The target was a bacterial heavy-metal-associated domain-containing protein. Its site was a face of β-strands bordered by loops and the C-terminus, where hydrophobic side chains lay among acidic and basic ones. The binder was an antibody Fv.

Target sequence: MDTTILVVEQLRDRPTADRLRRLLDGEPGVAGVVALEERGEIYVKHNPARTPYTRLLARLEGEGFRARVKL

Starting binder: VH: EVQLVESGGGLVKPGGSLKLSCAASGFTFSDYDMSWVRQSPEKRLEWVAEVYSDGSRKYYPDTLTGRFTISRDNAKNTLYLEMTSLRSEDTAMYYCASTNTKHVYWGQGTLVTVSA VL: DIVMTQSPSSLAVSVGEKVTMSCRSSQSLSDEDIVKAMIAWFQQKPGQSPKMLIYWLSKRASGVPDRFTGSGSGTDFTLTISSVQAEDLAVYYCKQGYKTPTFGGGTKLEIK

In silico complex, binder last:
Amino acid sequence: MDTTILVVEQLRDRPTADRLRRLLDGEPGVAGVVALEERGEIYVKHNPARTPYTRLLARLEGEGFRARVKL
Amino acid sequence: EVQLVESGGGLVKPGGSLKLSCAASGFTFSDYDMSWVRQSPEKRLEWVAEVYSDGSRKYYPDTLTGRFTISRDNAKNTLYLEMTSLRSEDTAMYYCASTNTKHVYWGQGTLVTVSA
Amino acid sequence: DIVMTQSPSSLAVSVGEKVTMSCRSSQSLSDEDIVKAMIAWFQQKPGQSPKMLIYWLSKRASGVPDRFTGSGSGTDFTLTISSVQAEDLAVYYCKQGYKTPTFGGGTKLEIK
Repeated sequence: MDTTILVVEQLRDRPTADRLRRLLDGEPGVAGVVALEERGEIYVKHNPARTPYTRLLARLEGEGFRARVKL
Repeated sequence: EVQLVESGGGLVKPGGSLKLSCAASGFTFSDYDMSWVRQSPEKRLEWVAEVYSDGSRKYYPDTLTGRFTISRDNAKNTLYLEMTSLRSEDTAMYYCASTNTKHVYWGQGTLVTVSA
Repeated sequence: DIVMTQSPSSLAVSVGEKVTMSCRSSQSLSDEDIVKAMIAWFQQKPGQSPKMLIYWLSKRASGVPDRFTGSGSGTDFTLTISSVQAEDLAVYYCKQGYKTPTFGGGTKLEIK
């Protein structure tokens, strides 16, 4: 299991944080999601062999979010 | 070769203001979140401010909110810290740093001394 | 803010000895795997800027010798140097990044 930090440009309030958490929780290989709207950051616990961070980014982009990995 | 070069430090009286600069080279500056971190004479490290790579978000510790302003100019590859209402406890070496989790680059620092 | 408390504040050892230093957070973090992404260790040699040794709790930064090991969980984190070398003379800082980033007060390592 890895933890990846995603920065999401549109993450600025609690309703968006809740939507993003539910969205990523639905991905196979994701074991936990914490969204911090005050920082625009999402912390994702995931199995990188099943769901690498590039798939997480693609999922967010497919829903209209602009996102990046916090390196 | 990555370089971060801070400037603008010096001696200032309490209540004064100072603007620090950090010139970046050797990497794509606009891809990196940037921070200021200071080190007191007692060697304590304190995160001072962060700005996201596109300038869209800025963060400060609660203790410094309202006195310090971070900004960046991606066209000039430069990070700034504007400090106001300076106090003796702000005396420190101020470092420019990237805030990436794997690759943290630090400058050599610029010294700010706040003394009567 | 989360306070990071380091101990000991200083210690002196001989070359070849094993060193363990600790860092404790004032609050339990919400998830241990998230804690791993947020714990880092920095080395500051005399006259130099800090440099990252360990990120994500236990991963060595590029060029860091394998004698440096980070570990821990919950509120308790450790940096271990398995066989201290003369060049390890430095102050070591832990950092947490789970909200407002904060540093520990440092552990000064001296060589006898």

Heavy- and light-chain residues carry the prefixes H: and L:, target residues carry none, and numbering is sequential along each chain. All structures and outcomes were computed, and nothing was measured in a laboratory. Each variant was built on the best design so far and compared with it, and its mutations were kept only if predicted binding improved.

The first variant was H:Tyr52Lys/H:Thr101Asp. H:Tyr52, in CDR-H2, rested on Val7 and hydrogen-bonded to Glu41 and the Arg39 backbone, while H:Thr101, in CDR-H3, packed against the terminal Leu71 and bonded to its backbone. For this binder, the pair was predicted to hinder binding. The lysine gained a salt bridge to Glu41 but lay near the like charge of Lys70, which lost its bridge to H:Glu50. The aspartate let go of Leu71. Either new charge could have been responsible.

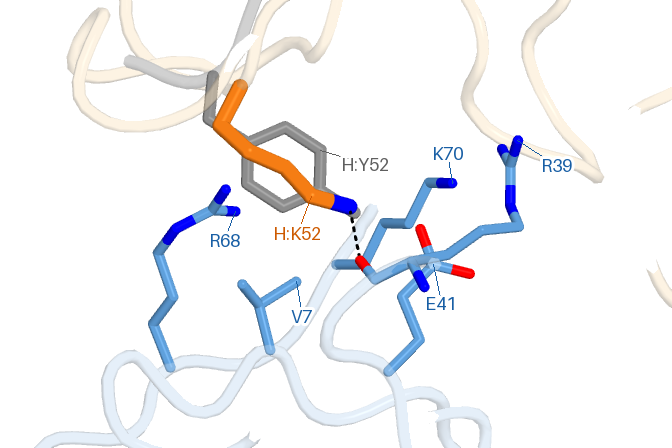
H:Tyr52Lys beside Val7, Arg39, Glu41 and Lys70, with the old side chain gray, the new one orange and target residues blue. Only one of the repeated predictions is pictured each time, with dashes for its possible hydrogen bonds; some don't hold up in repeat predictions, and the text doesn't count them.

H:Thr101Asp/L:Asp33Glu combined the same change at the Leu71 contact with a longer acid in CDR-L1, where L:Asp33 formed a salt bridge with Lys45. The prediction: a worse binder. H:Asp101 kept a backbone hydrogen bond to Leu71 but lost the packing, and L:Glu33 touched Lys45 without bridging to it. Both losing variants shared H:Asp101, suggesting that a carboxylate was ill suited to the hydrophobic terminal residue.

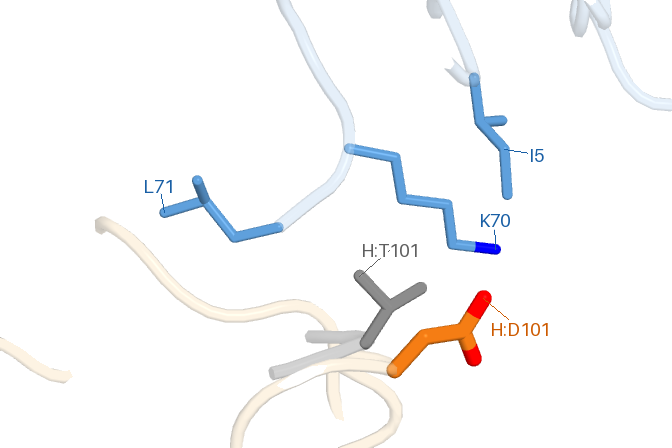
H:Thr101Asp with Ile5, Lys70 and Leu71.

L:Ile34Leu/L:Met38Arg altered two CDR-L1 residues that lay against Tyr43, the isoleucine also touching Val34. Once these mutations were in place, the binder was expected to hold the target more tightly, and both were kept. The leucine retained Val34, and the arginine added a hydrogen bond to Tyr43 while still packing against it. Arginine's long stem and polar tip plausibly suited a tyrosine, although the leucine may also have contributed.

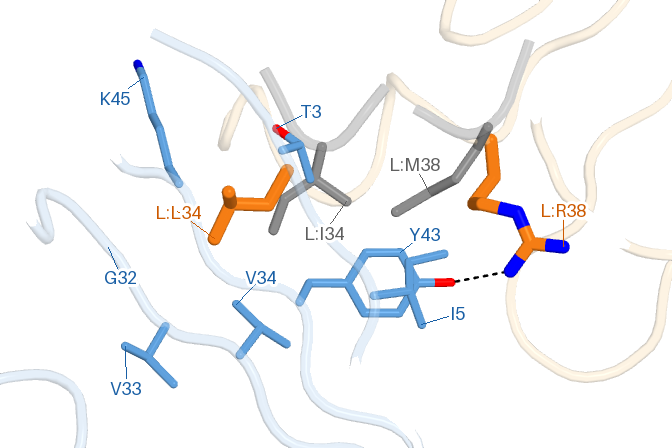
L:Ile34Leu and L:Met38Arg with Val34, Tyr43 and neighboring target residues.

H:Asp33Asn/H:Glu50His removed two heavy-chain acids. H:Asp33, in CDR-H1, formed salt bridges with Arg68 and Lys70, and H:Glu50, in CDR-H2, with Arg39 and Lys70. In this model, the changes appeared to leave the binder far worse at binding, and no reliable pose emerged. The likely cause was that this basic patch had lost its countercharges.

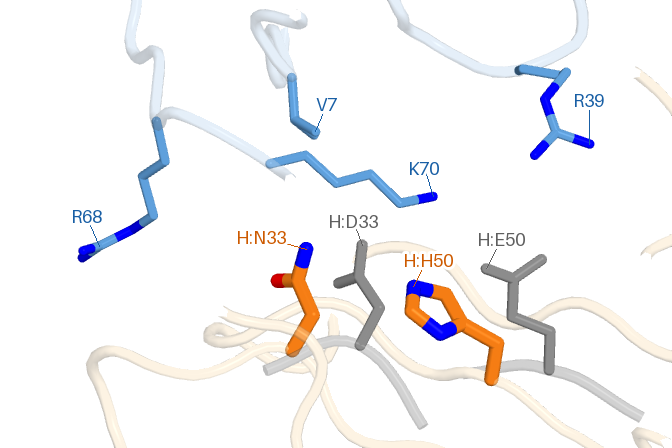
H:Asp33Asn and H:Glu50His with Arg39, Arg68 and Lys70.

H:Asp31Trp put a large aromatic group on a CDR-H1 position that only grazed Leu71. It rendered the binder neither more nor less potent in the prediction. The tryptophan also only grazed Leu71, so its bulk apparently found little to cover at the rim of the site.

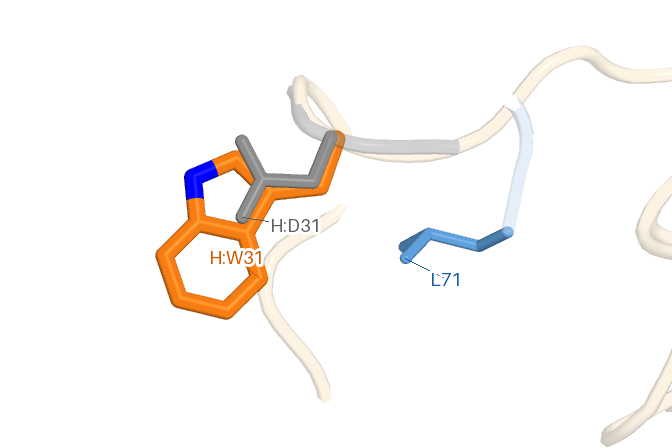
H:Asp31Trp near Leu71.

H:Asp33Asn/L:Arg38Tyr neutralized the partner of Arg68 and Lys70 and replaced the arginine bonded to Tyr43. Relative to the best design so far, this variant was predicted to bind far worse, and it could not be placed on the target with confidence. Asparagine has the shape of aspartate without its charge, which again pointed to the salt bridges, but the lost arginine could have mattered as much.

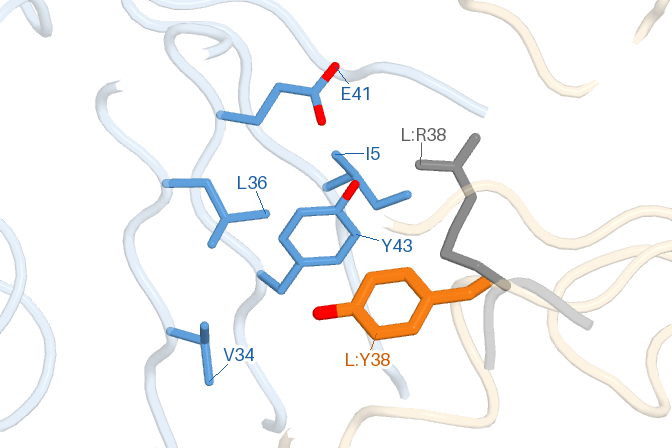
L:Arg38Tyr with Ile5, Leu36, Glu41 and Tyr43.

H:Lys102Leu/H:His103Gln changed CDR-H3, where the lysine brushed Leu71 and the histidine had no lasting contact. For this binder, the pair helped predicted binding and was carried forward. The leucine lightly touched Tyr53 and Leu71, and the glutamine stayed clear. Elsewhere, H:Ser56 gained a hydrogen bond to Arg12 and L:Arg38 one to the Leu71 backbone. An uncharged side chain may have suited this nonpolar corner, but its slight contacts suggested that much of the benefit was indirect.

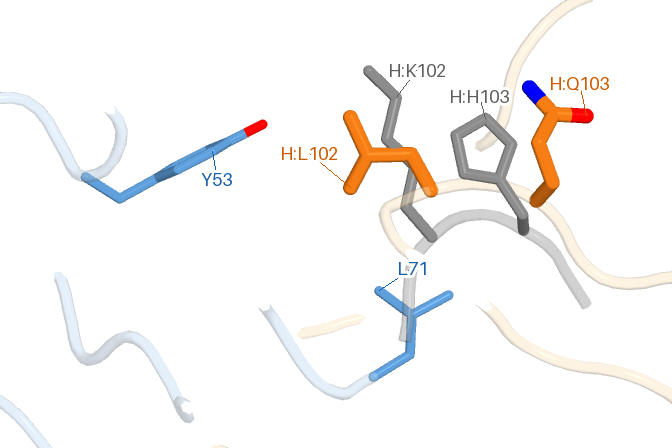
H:Lys102Leu and H:His103Gln near Tyr53 and Leu71, with the old binder overlaid on the new pose.

L:Trp56Phe/L:Tyr98Leu reduced two aromatic side chains. L:Trp56, in CDR-L2, lay against Thr4, Tyr53, Val69 and Leu71 and hydrogen-bonded to the Lys70 backbone, while L:Tyr98, in CDR-L3, covered Leu36 and Tyr43. The computed result: a worse binder. The phenylalanine packed only on Ile5, and the leucine scarcely reached the tyrosine's former partners. The smaller residues probably covered too little surface, and phenylalanine lacks the hydrogen-bond donor of the indole ring.

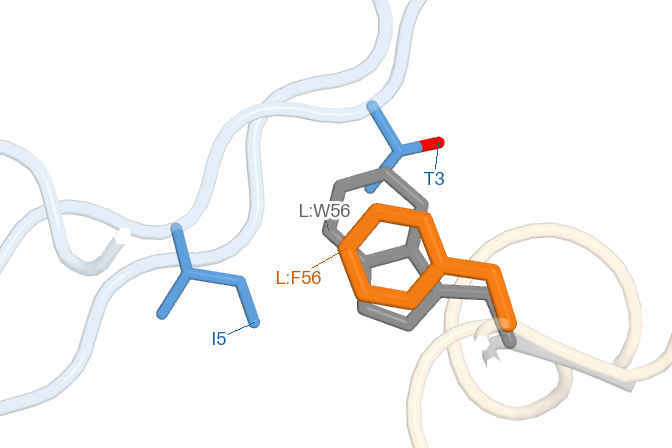
L:Trp56Phe with Thr3 and Ile5, the old binder overlaid on the new pose.

H:Arg57Lys/L:Arg38Lys exchanged two arginines while conserving charge. H:Arg57, in CDR-H2, packed on Arg12 and Arg39 and bonded to the backbone of Glu9, Leu11 and Glu37. L:Arg38 by then packed on Ile5, Tyr43 and Leu71, bridged to Glu41, and bonded to Tyr43 and the Leu71 backbone. With both lysines installed, the binder was expected to bind far more loosely, and its pose became uncertain. Charge alone seemed insufficient at one or both positions, perhaps because a compact amine cannot span the acceptors that a broad guanidinium group can.

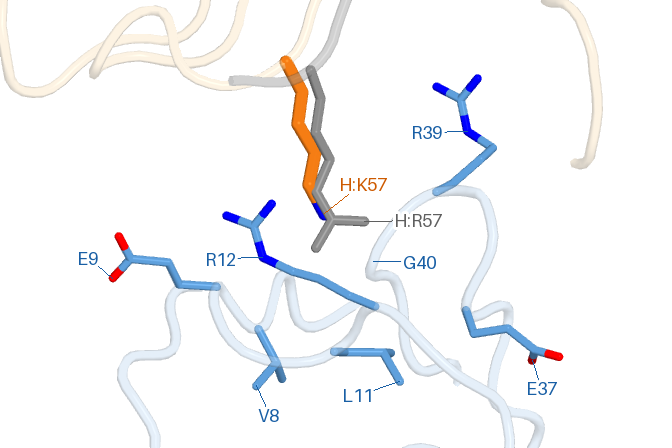
H:Arg57Lys with Glu9, Leu11, Arg12, Glu37 and Arg39.

H:Thr101Leu/L:Tyr55Arg replaced a threonine now resting on Val69 and a framework tyrosine resting on Leu71. In this model, the pair appeared to leave the binder worse at binding. The leucine packed on Ile5 and Leu71 and made a backbone hydrogen bond to the latter, but the arginine found no steady partner. The hydrogen bonds from H:Ser56 to Arg12 and from L:Arg38 to Leu71 also disappeared. These losses presumably outweighed the new packing.

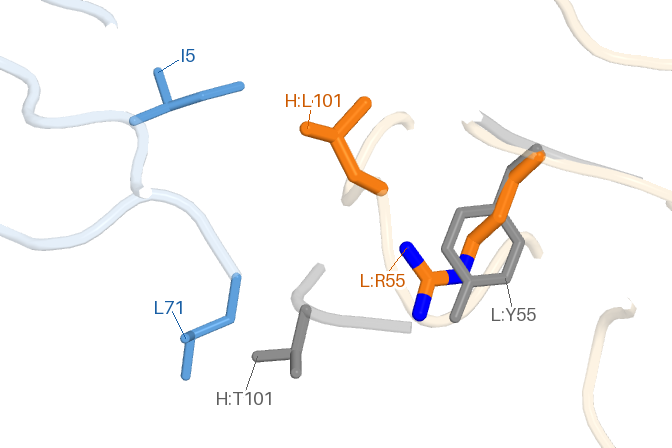
H:Thr101Leu and L:Tyr55Arg with Ile5 and Leu71, the old binder overlaid on the new pose.

H:Asp33Leu/L:Ala37Met put larger nonpolar groups in place of the acid paired with Arg68 and Lys70 and a CDR-L1 alanine tucked against Thr3 and Tyr43. This rendered the binder far less potent in the prediction. The leucine packed on Val7 and Lys70 but could offer no countercharge, and a new bridge from H:Asp31 to Arg68 did not rescue the variant. The methionine made only glancing contact with Thr3 and may have been too large for the alanine's niche.

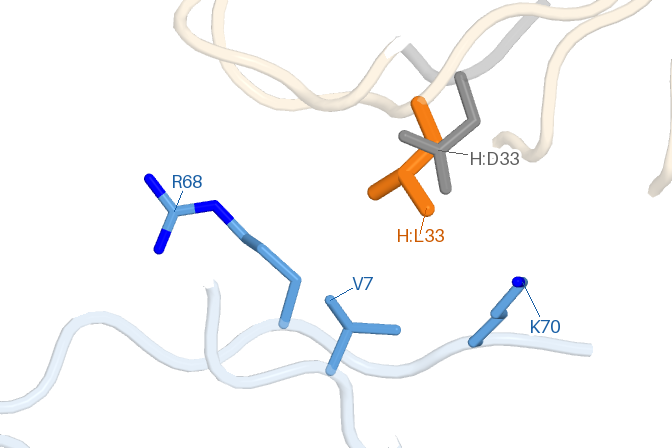
H:Asp33Leu with Val7, Arg68 and Lys70.

H:Tyr59Arg/L:Ala37Ser changed the same alanine and a CDR-H2 tyrosine that lay against Arg39 and bonded to the Glu38 backbone. Relative to the best design so far, predicted binding was far worse, with no trustworthy pose. The arginine may have been repelled by Arg39, or the serine's hydroxyl may have fitted poorly where a methyl group had packed.

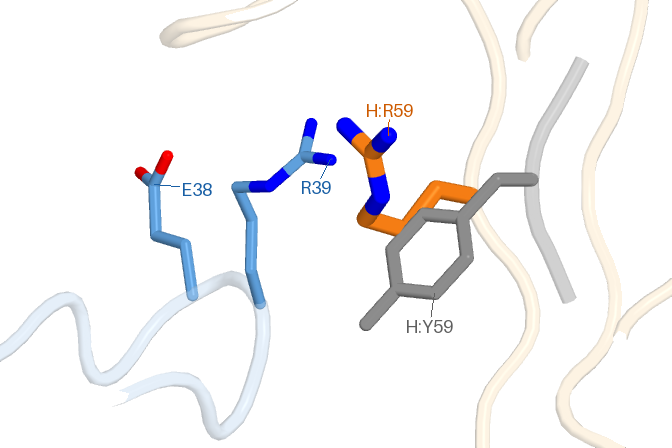
H:Tyr59Arg with Glu38 and Arg39.

H:Thr101Asn changed only the CDR-H3 residue resting on Val69. For this binder, the mutation was predicted to help binding, and it was retained. The asparagine itself hardly touched Val69, but neighboring H:Leu102 now packed on Tyr53 and Val69. A small neutral amide may have let the loop settle in a way that aspartate and leucine had not, although those had been tried only alongside other mutations.

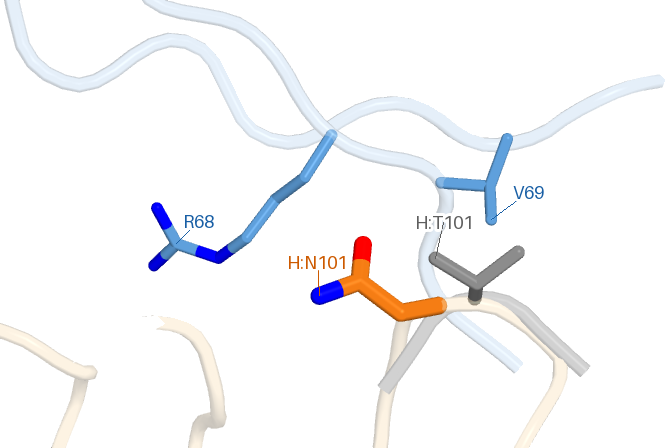
H:Thr101Asn with Arg68 and Val69.

L:Asp31Asn/L:Glu32Ser removed two CDR-L1 charges, neither in steady contact with the target. The prediction: essentially no change in binding. The replacements also stayed clear of the target, which probably explained why these charges mattered so little.

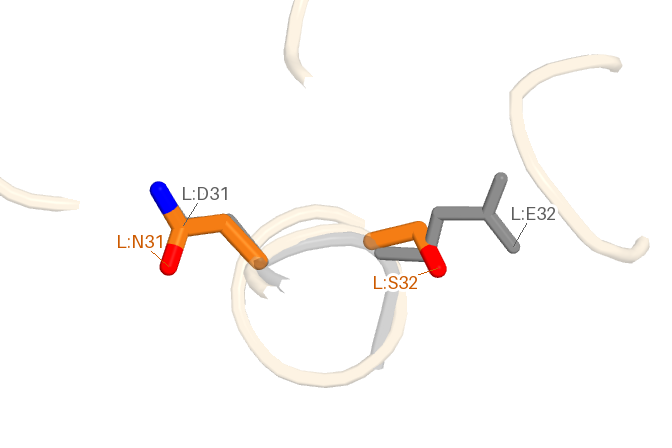
L:Asp31Asn and L:Glu32Ser, with no target residue close enough to be drawn.

H:Asn100Gln/L:Asp33Glu lengthened two side chains by a methylene group each. H:Asn100, in CDR-H3, skimmed Arg68 and Val69, and L:Asp33 no longer had a steady partner. Once the changes were made, the binder was expected to bind more tightly, and both were kept. Neither new residue held a contact, so local chemistry did not explain the gain. Elsewhere, H:Tyr52 gained a hydrogen bond to Lys70 and H:Asp54 a salt bridge to Arg12, while H:Asp33 gave up Lys70 but kept Arg68.

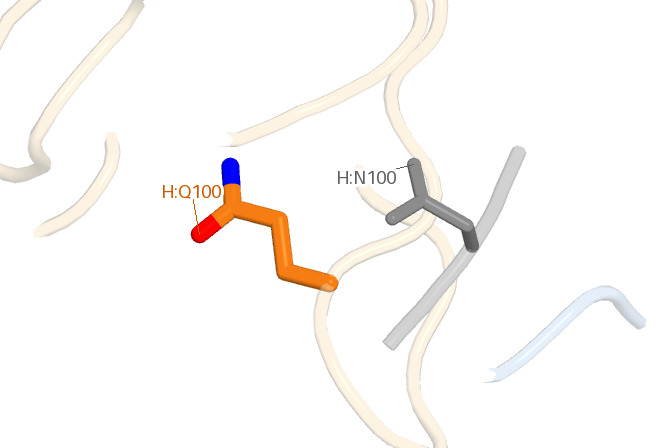
H:Asn100Gln, with the old binder overlaid on the new pose and no target residue close enough to be drawn.

H:Asp31Thr/H:Tyr52Phe altered a residue at the fringe of Arg68 and removed the hydroxyl from the tyrosine that packed on Val7 and Arg39 and bonded to Glu41, Lys70 and the Arg39 backbone. In this model, the pair appeared to leave the binder no better or worse at binding. The threonine stayed peripheral, and the phenylalanine packed on Val7 and Glu9 without those hydrogen bonds. Given the earlier lysine variant, a neutral ring seemed more valuable here than the hydroxyl.

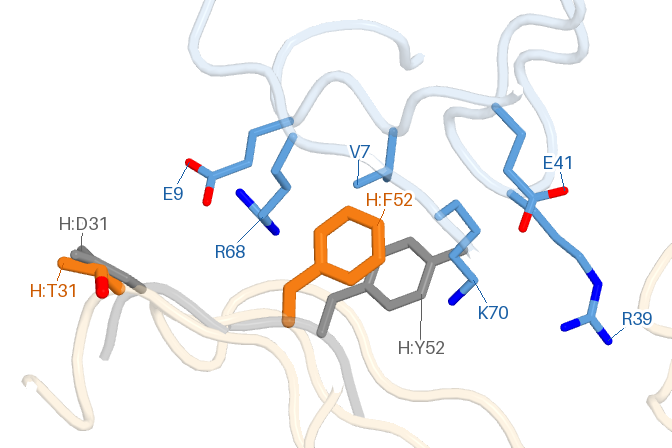
H:Tyr52Phe and H:Asp31Thr with Val7, Glu9, Arg39, Glu41, Arg68 and Lys70.

H:Ser53Gly/H:Leu102Arg replaced a CDR-H2 serine hydrogen-bonded to Glu9 and the leucine packed on Tyr53 and Val69. The changes rendered the binder less potent in the prediction. Glycine lost the bond to Glu9, and arginine left the nonpolar patch and merely brushed Leu71, as the original lysine had. That parallel suggested that position H:102 preferred a hydrophobic residue to a cation, although the glycine may have shared the cost.

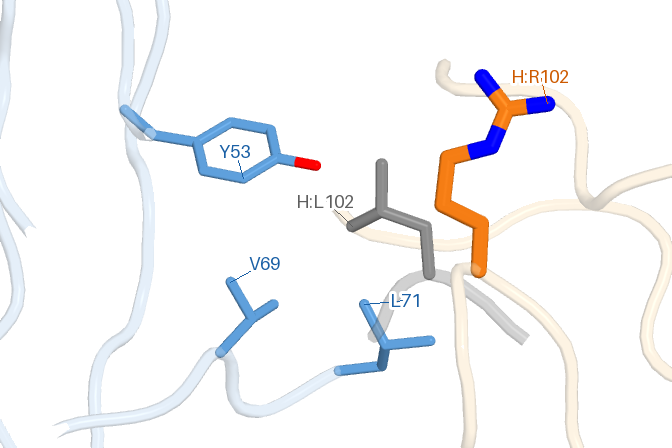
H:Leu102Arg with Tyr53, Val69 and Leu71.

The best design overall carried H:Asn100Gln/H:Thr101Asn/H:Lys102Leu/H:His103Gln and L:Asp33Glu/L:Ile34Leu/L:Met38Arg. It was predicted to bind far better than the starting antibody, and its interface was modelled with confidence.

Final binder: VH: EVQLVESGGGLVKPGGSLKLSCAASGFTFSDYDMSWVRQSPEKRLEWVAEVYSDGSRKYYPDTLTGRFTISRDNAKNTLYLEMTSLRSEDTAMYYCASTQNLQVYWGQGTLVTVSA VL: DIVMTQSPSSLAVSVGEKVTMSCRSSQSLSDEELVKARIAWFQQKPGQSPKMLIYWLSKRASGVPDRFTGSGSGTDFTLTISSVQAEDLAVYYCKQGYKTPTFGGGTKLEIK

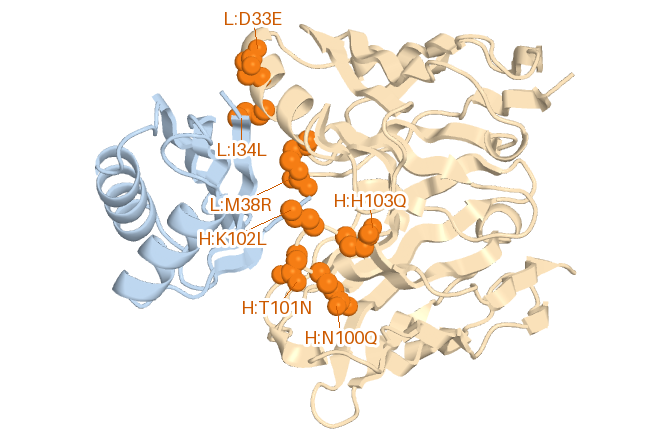
The whole final complex, with the target pale blue, the binder pale orange and the side chains that differ from the start shown as orange spheres.

The predictions favored a binder that matched the target patch by patch, though most evidence came from paired mutations. Arg68 and Lys70 called for acids at H:33 and H:50, and every variant lacking H:Asp33 fared far worse. Arginine was favored at H:57, bonding to loop backbone near Arg12, and at L:38, reaching Glu41, Tyr43 and the Leu71 backbone. The surface around Tyr53, Val69 and Leu71 suited leucine at H:102, tryptophan at L:56 and tyrosine at L:55, with asparagine preferred at H:101. Aromatic rings suited H:52 over Val7, H:59 against Arg39 and L:98 over Leu36, while alanine fitted at L:37. The changes to avoid were neutralizing the heavy-chain acids, trading the arginines for lysines, shrinking the light-chain aromatics, and placing charge against the hydrophobic C-terminal patch or a cation beside Arg39 or Lys70. Substitutions at H:31, L:31 and L:32 made little predicted difference.